# Substitutions in a minibinder against a bacterial DUF4387 domain-containing protein

Target sequence: MRLRDLASTIRSKNAGVDLITFDILFKTREAYERAKACPALSREGIARLFRIPGDRIYSYVTFDPALAIKFTLRRQRPSGSAGEHDLFGAQQYAPLLDVEVS

Starting binder, 91 residues: PSYKEIAYKSLYLLFDMTREEVDEMLKGFNIYDLIYVFAQIADIFKVFIKMYKRLGIDAGQGDNGVTLKDLKEQLKLVEEELAKLREEAAN

Co-folded model of the target and the binder:
């Protein structure tokens, strides 16, 4: 199943000048536990998905009571710089939508 | 502040959760569930505090306008509440 079908919320938001924070909230505990076990959504999987070195992922946390995964990464281009169209980073989650969660 | 007020502010700062969402999350929780919740909240604050210090972020993560001082102050309240809950559960 695709992540978009398992998650109730997928969002991203700028954090400071060059950071983006992502939140994924799941519809059910079953979906959340599958996602936590999914290599594509691991810290390393996220690095591959966004085509960045792993050291640009500055945090990766899970919060079981809210069925949530949250991570923060550094973009190559600061928010609001020339060529940036998404000043709040709200559309940066698009690569996550079609991730296959087995 | 009550454990609920501490949870409301903590989860607003960390996850942009409304009070209604927090109430629903906490529904039916016993003291051991609350200990688990507050322990995880504390761990997440520590991750963000460490990240802010490493990256020199004082004025804002962009998430709700939260500062390093805000994170430290709220973590103190969370840890105090966690200690109270653990003491109560030991009885």
């Amino acid at each position: 199943m695709r992540l978009r079908d398992l998650a109730s919320t997928i969002r991203s938001k700028n954090a400071g000048v060059d950071l983006i924070t992502f939140d994924i909230l799941f519809k059910t505990r079953e979906a959340y536990e599958r996602a936590k076990a999914c290599p594509a959504l691991s810290r390393e999987g996220i690095a591959r998905l966004f085509r960045i070195p792993g050291d640009r992922i500055y945090s990766y946390v899970t919060f079981d009571p809210a069925l949530a995964i949250k991570f923060t990464l550094r973009r190559q281009r600061p928010s609001g710089s020339a060529g940036e169209h998404d000043l709040f980073g709200a559309q940066q989650y698009a690569p996550l939508l079609d991730v296959e969660v087995s | 502040p009550s454990y609920k007020e501490i949870a409301y502010k903590s989860l607003y700062l960390l996850f942009d959760m409304t009070r209604e969402e927090v109430d629903e999350m906490l529904k039916g929780f016993n003291i051991y569930d609350l200990i688990y919740v507050f322990a995880q909240i504390a761990d997440i604050f520590k991750v963000f505090i460490k990240m802010y210090k490493r990256l020199g972020i004082d004025a804002g993560q962009g998430d709700n306008g939260v500062t390093l001082k805000d994170l430290k102050e709220q973590l103190k309240l969370v840890e105090e509440e966690l200690a109270k809950l653990r003491e109560e559960a030991a009885n």

The site is a sheet of target strands carrying hydrophobic L19, Y58, V61 and F63 and basic R11, K13 and K70, with D64, P65 and A66 in an adjoining helix. The binder covers it with three helices and nearby loops.

Every structure and binding outcome here is computed rather than measured. Each trial is compared with the baseline, the best design so far, and substitutions carry forward only where stated.

## Q61->T

Binder loop residue Q61 forms a backbone-to-backbone hydrogen bond with target G16. Does Q61->T impair binding?

No; predicted binding is left intact. Threonine only grazes target A15 and G16, suggesting that the hydrogen bond contributes little.

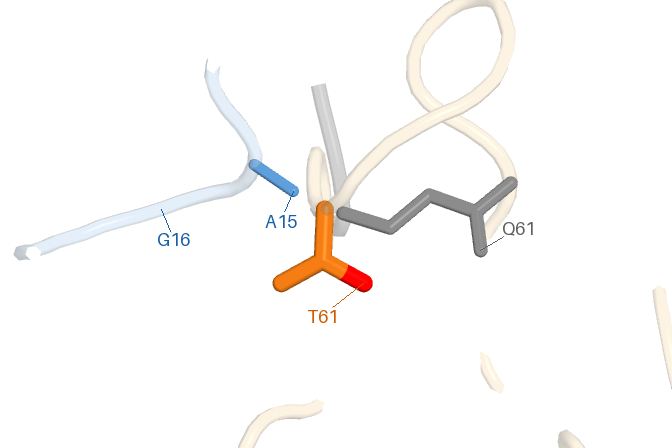
Q61->T beside target A15 and G16, with the old side chain gray, the new one orange and target residues blue. These views use one predicted model apiece and draw its polar contacts as dashes; a bond that most other predictions lack is treated as absent in the text.

## R54->G

R54, in binder helix 3, rests against target Y58. Does the R54->G variant bind less or more avidly than the baseline?

About equally avidly, as modelled. Glycine makes no lasting target contact, so the arginine's packing appears dispensable.

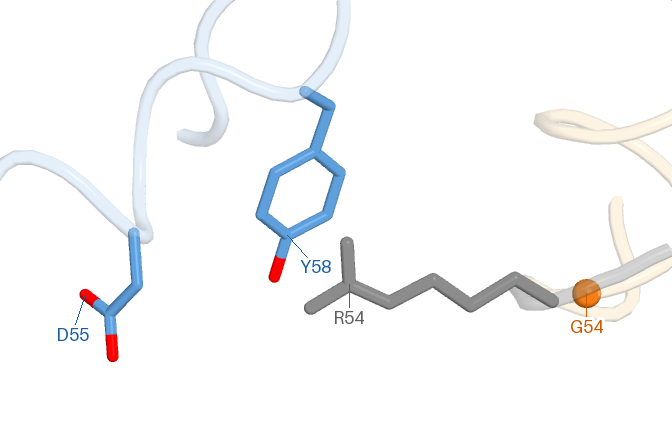
R54->G with target D55 and Y58.

## R54->L

The same arginine on target Y58 now becomes leucine. How would you characterise the binding outcome?

Predicted binding is essentially unchanged. Leucine keeps the Y58 contact, while binder M25 loses target A66. Position 54 seems to need neither charge nor bulk.

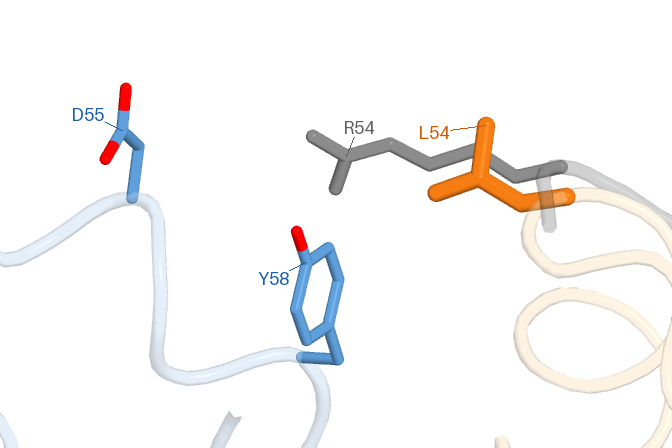
R54->L with target D55 and Y58.

## V47->A and L55->H

In binder helix 3, V47 touches target V61, and L55 touches target L19 and Y58. Does this variant gain or lose affinity?

It loses predicted affinity. Histidine keeps both partners, but alanine no longer reaches V61, and binder Y36, Q40 and R54 each lose a contact. Looser packing along the helix may be responsible, though neither substitution is tested alone.

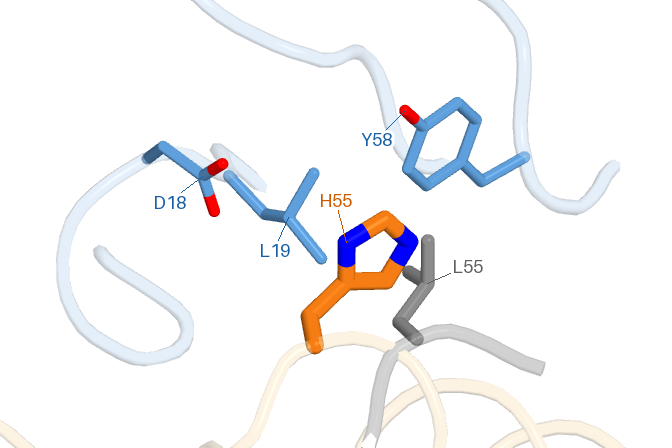
L55->H with target D18, L19 and Y58.

## N64->H

Binder loop residue N64 brushes target K13. Which direction does affinity move with N64->H?

It stays about level in the prediction. Histidine touches K13 just as lightly, so there is probably little to gain or lose.

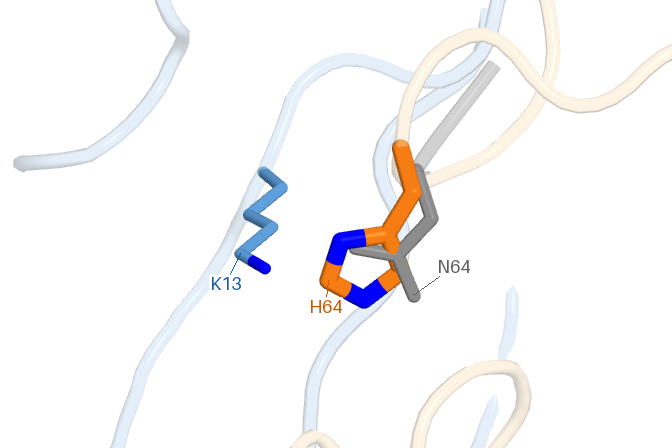
N64->H with target K13.

## D63->H

Binder loop residue D63 forms a salt bridge with target K70. What does D63->H do to affinity?

Nothing meaningful; computed affinity holds steady. Histidine lies against target K13 and T21, which may offset the lost bridge.

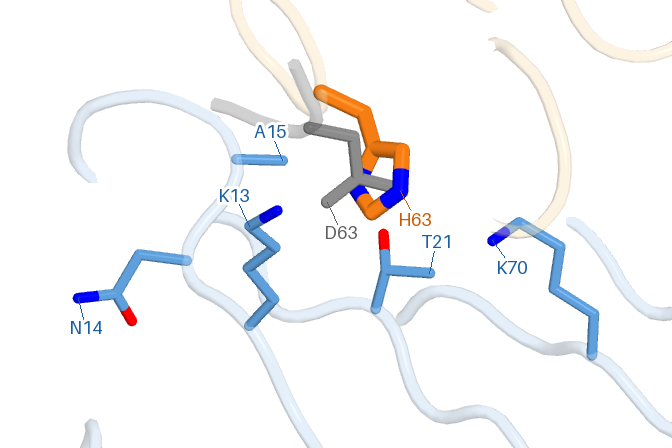
D63->H with target K13, T21 and K70.

## V37->A

V37, in binder helix 3, sits against target P65. Does V37->A impair binding?

No, it improves predicted binding, and V37->A joins the baseline. Alanine still touches P65, so the contacts do not explain the gain. A smaller side chain may let the helix settle more comfortably.

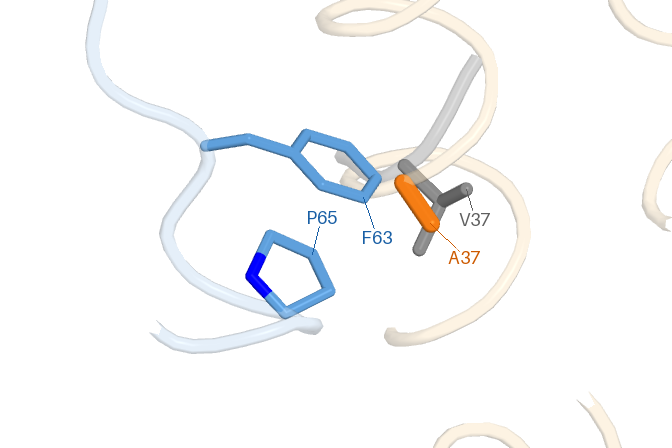
V37->A with target F63 and P65.

## L11->V and I41->W

Binder L11 in helix 1 and I41 in helix 3 both press on target F63. Does this variant bind less or more avidly than the baseline?

Far less avidly, by prediction. Valine loses the ring, tryptophan retains it, and binder A37 loses target P65. The pocket around the ring is probably distorted, but this trial cannot apportion the blame.

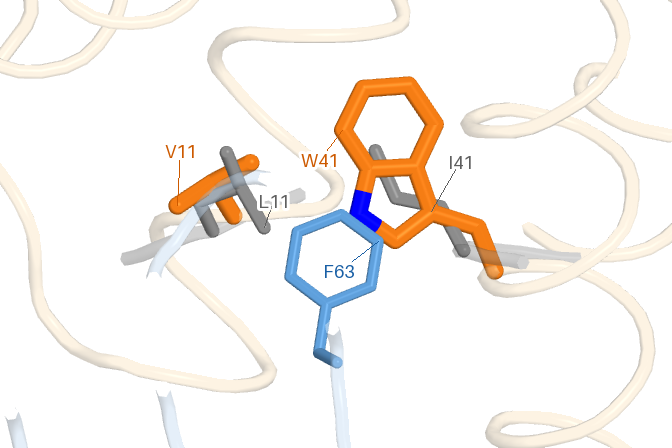
L11->V and I41->W around target F63.

## L11->R and L55->Y

Binder L11 contacts target F63, while binder L55 meets target L19 and Y58. What binding outcome follows from these substitutions?

Predicted binding is severely impaired. No reliable bound arrangement emerges, so new contacts cannot be read. Burying arginine's charge beside F63 is a plausible cause, although the tyrosine may contribute.

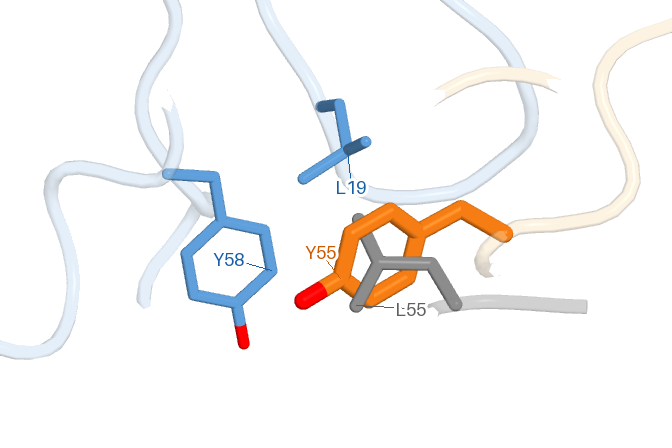
L55->Y with target L19 and Y58.

## D16->K

Binder loop residue D16 makes a salt bridge with target K13. Does the D16->K variant gain or lose affinity?

Neither; modelled affinity is about the same. Lysine gives up the bridge and only skims target R11. The charge pair may be worth little because water competes for both partners.

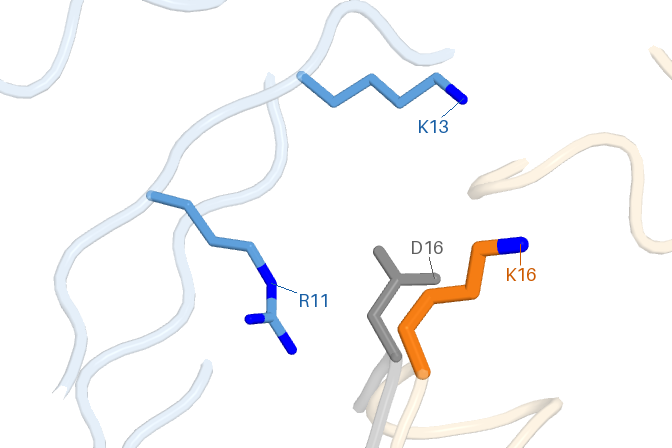
D16->K with target R11 and K13.

## M25->Y

M25, in binder helix 2, nestles against target F63, P65 and A66. Which way does affinity move with M25->Y?

Sharply downward in the prediction, and the binder can no longer be placed with confidence. A rigid ring probably cannot fit where flexible methionine does.

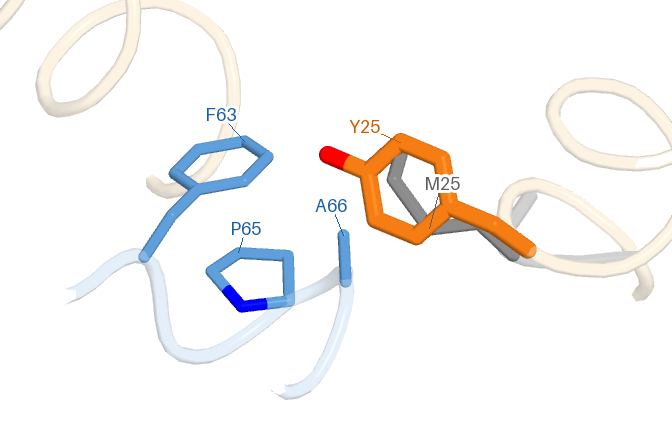
M25->Y with target F63, P65 and A66.

## L55->N and Q61->F

Binder L55 lies on target L19 and Y58, and binder Q61 bonds to the backbone of target G16. What do these substitutions do to affinity?

Predicted affinity holds steady. Asparagine keeps both partners, while phenylalanine just brushes target N14 and G16. Both positions seem tolerant, unless opposite effects cancel.

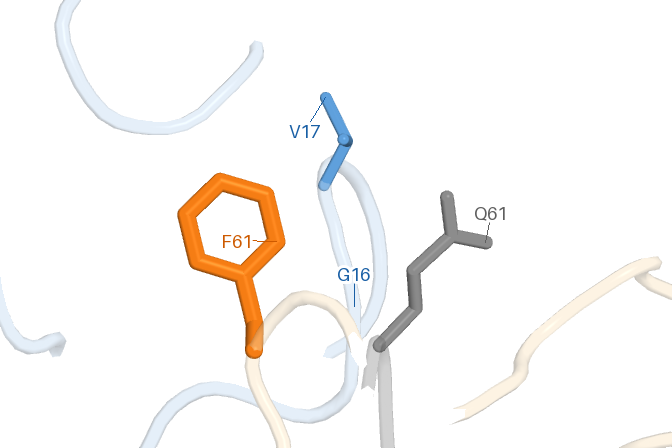
Q61->F with target G16 and V17.

## I44->F and D63->F

I44, in binder helix 3, covers target V61 and F63. Binder D63 touches target K13 and pairs with target K70. Do two phenylalanines impair binding?

Yes, predicted binding is greatly impaired, with no trustworthy model of the complex. A ring at 44 may overcrowd the centre of the interface, but this trial alone cannot separate the substitutions.

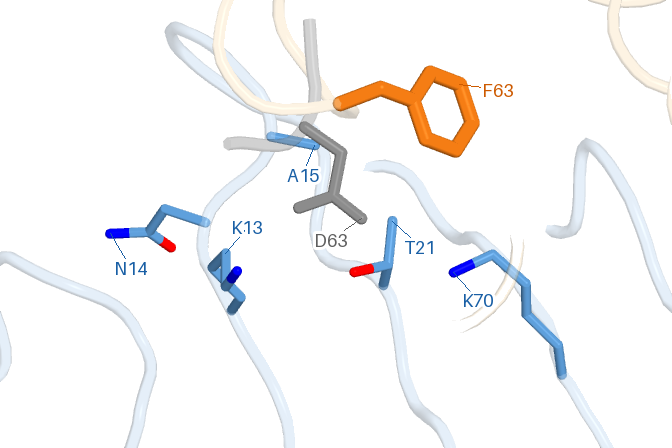
D63->F with target K13, T21 and K70.

## I41->W

Binder I41, which leans on target F63, now changes alone. Does the I41->W variant bind less or more avidly?

Much less avidly, as computed. Tryptophan touches target F63, but binder M25 no longer does, suggesting that the large ring displaces its neighbour. This substitution is therefore damaging even without L11->V.

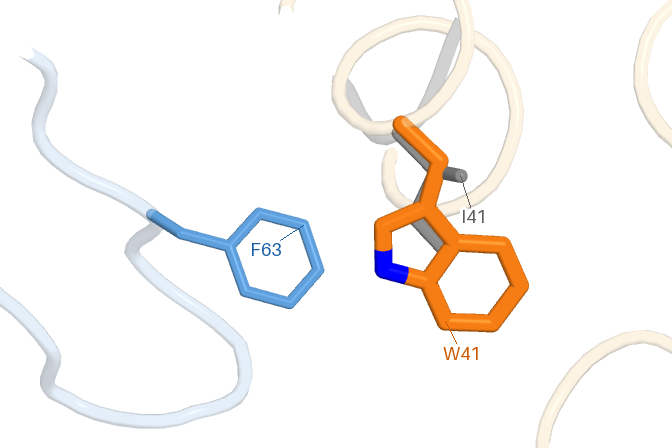
I41->W with target F63.

## Y36->D and D63->F

Y36, in binder helix 3, hydrogen-bonds to target D64 and lies against it and P65. Binder D63 contacts target K13 and K70. How would you characterise the outcome of this pair?

Predicted binding improves, and both substitutions enter the baseline. Binder D36 has no steady partner and binder Q61 loses its backbone bond, but the new phenylalanine settles on target A15, L19 and T72. Covering that largely nonpolar patch plausibly outweighs the losses, though neither substitution is isolated. The result also points to I44->F as the likelier culprit in the earlier pair.

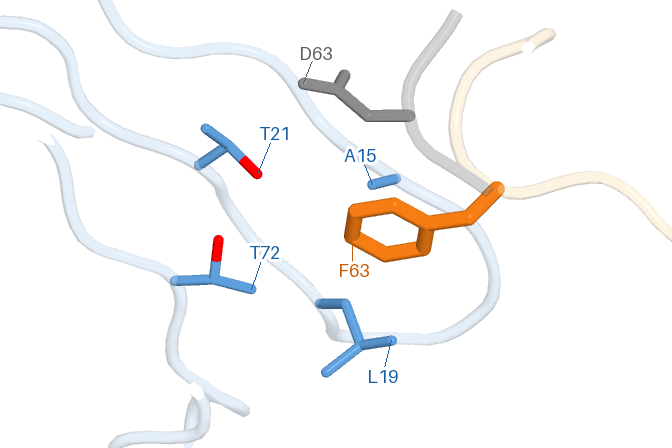
D63->F with target A15, L19, T21 and T72, the old binder laid onto the new pose.

## F15->Y and A37->Y

F15, in binder helix 1, contacts target F63, A68 and K70, and its backbone bonds to target R11. Binder A37 now only grazes target F63 and P65. Does this variant gain or lose affinity?

It loses a great deal of predicted affinity. Y15 keeps its contacts and adds target D23, and Y37 presses on target F63 and P65. However, binder M17 loses target A66, and binder M25 loses target F63. Crowding at 37 would fit the benefit of alanine there, but burying a hydroxyl at 15 could also be costly.

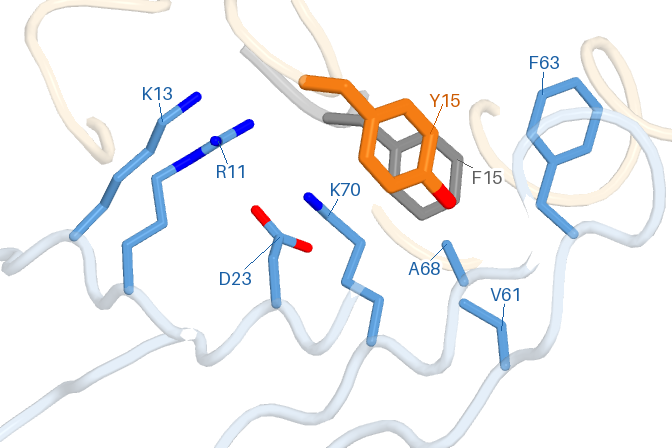
F15->Y with target R11, D23, F63, A68 and K70.

## D16->T and M51->F

Binder D16 pairs with target K13, and M51 in binder helix 3 touches target Y58 and T72. Which direction does affinity move?

Steeply downward, as modelled. Threonine merely grazes target R11, while phenylalanine adds target L19 and S59, and binder F48 also gains S59. These extra contacts do not explain the loss. Since D16->K is tolerated, an awkward fit at 51 is the stronger suspect.

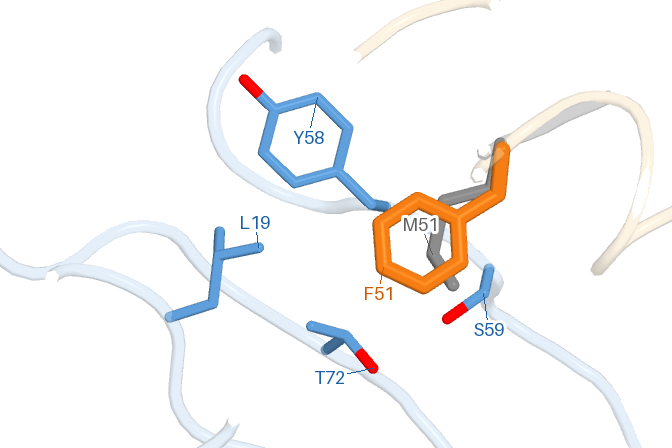
M51->F with target L19, Y58, S59 and T72.

## L14->Y

L14, in binder helix 1, hydrogen-bonds through its backbone to target K70. What does L14->Y do to affinity?

It lowers predicted affinity greatly. Tyrosine keeps the bond and lies against target V61 and K70, which lose their contacts with binder I44 and F48, respectively. The ring apparently intrudes on the packing of helix 3.

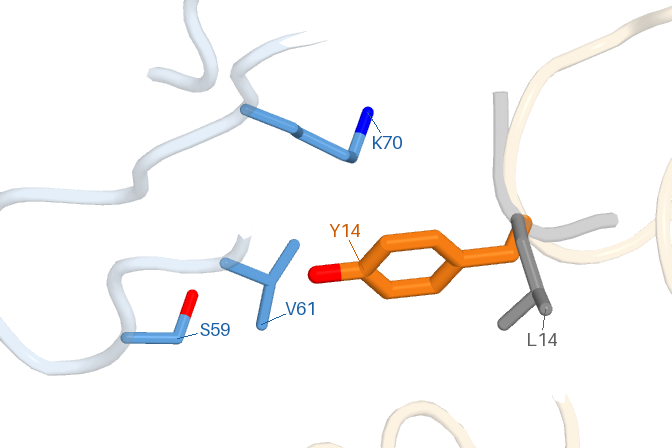
L14->Y with target S59, V61 and K70.

## Q74->A

Q74, in binder helix 4, makes no lasting contact with the target. Does Q74->A impair binding?

No, it improves predicted binding and is kept. Alanine has no steady target partner either, so contacts offer no explanation. Its preference for helices might stabilise the binder.

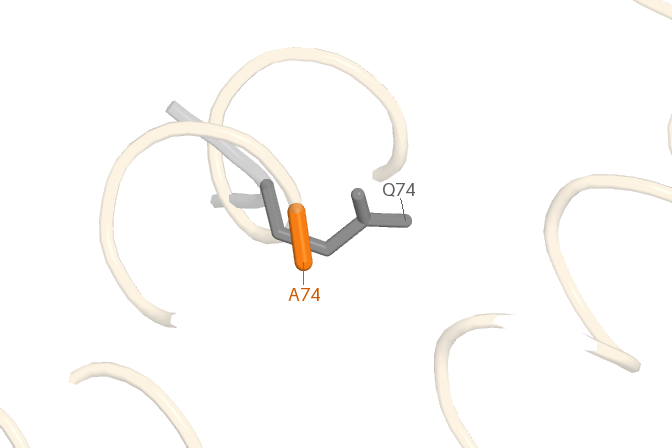
Q74->A, with no target residue close enough to be drawn.

## What this target wants from a binder

The best design overall carries V37->A, Y36->D, D63->F and Q74->A. It is predicted to bind far better than the start, with a confidently modelled interface.

Final sequence: PSYKEIAYKSLYLLFDMTREEVDEMLKGFNIYDLIDAFAQIADIFKVFIKMYKRLGIDAGQGFNGVTLKDLKEALKLVEEELAKLREEAAN

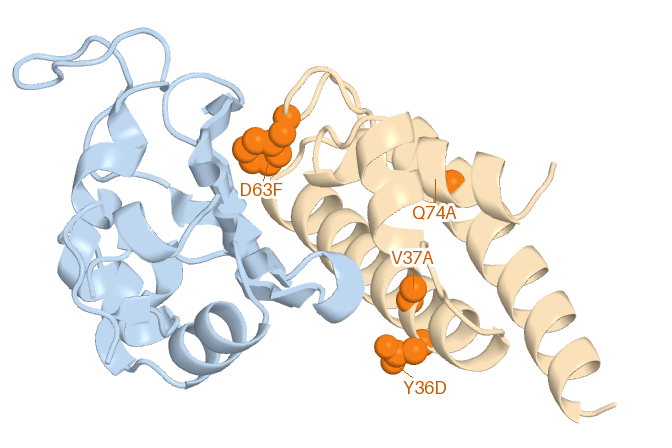
The final complex, with the target pale blue, the binder pale orange and side chains that differ from the start as orange spheres.

The predictions favor a snug hydrophobic pocket around target F63, built from binder L11, F15, M25, I41 and I44, with a small alanine at 37. Binder V47, F48 and M51 extend the packing across the sheet. Hydrogen bonds link binder Q40 to target D64, and the backbones of binder L14 and F15 to target K70 and R11.

They also favor phenylalanine at binder position 63, tested with aspartate at 36, which finally covers target N14, A15, L19, I20, T21 and T72. Alanine is preferred at 74, away from the interface. Binder positions 16, 54, 55, 61 and 64 each accept at least one quite different side chain.

The main thing to avoid is extra aromatic bulk in the established interface. It sharply lowers predicted binding on its own at binder positions 14, 25 and 41, and is suspect at 37, 44 and 51. Paired substitutions also caution against shrinking binder L11 or V47, or placing a charge at 11.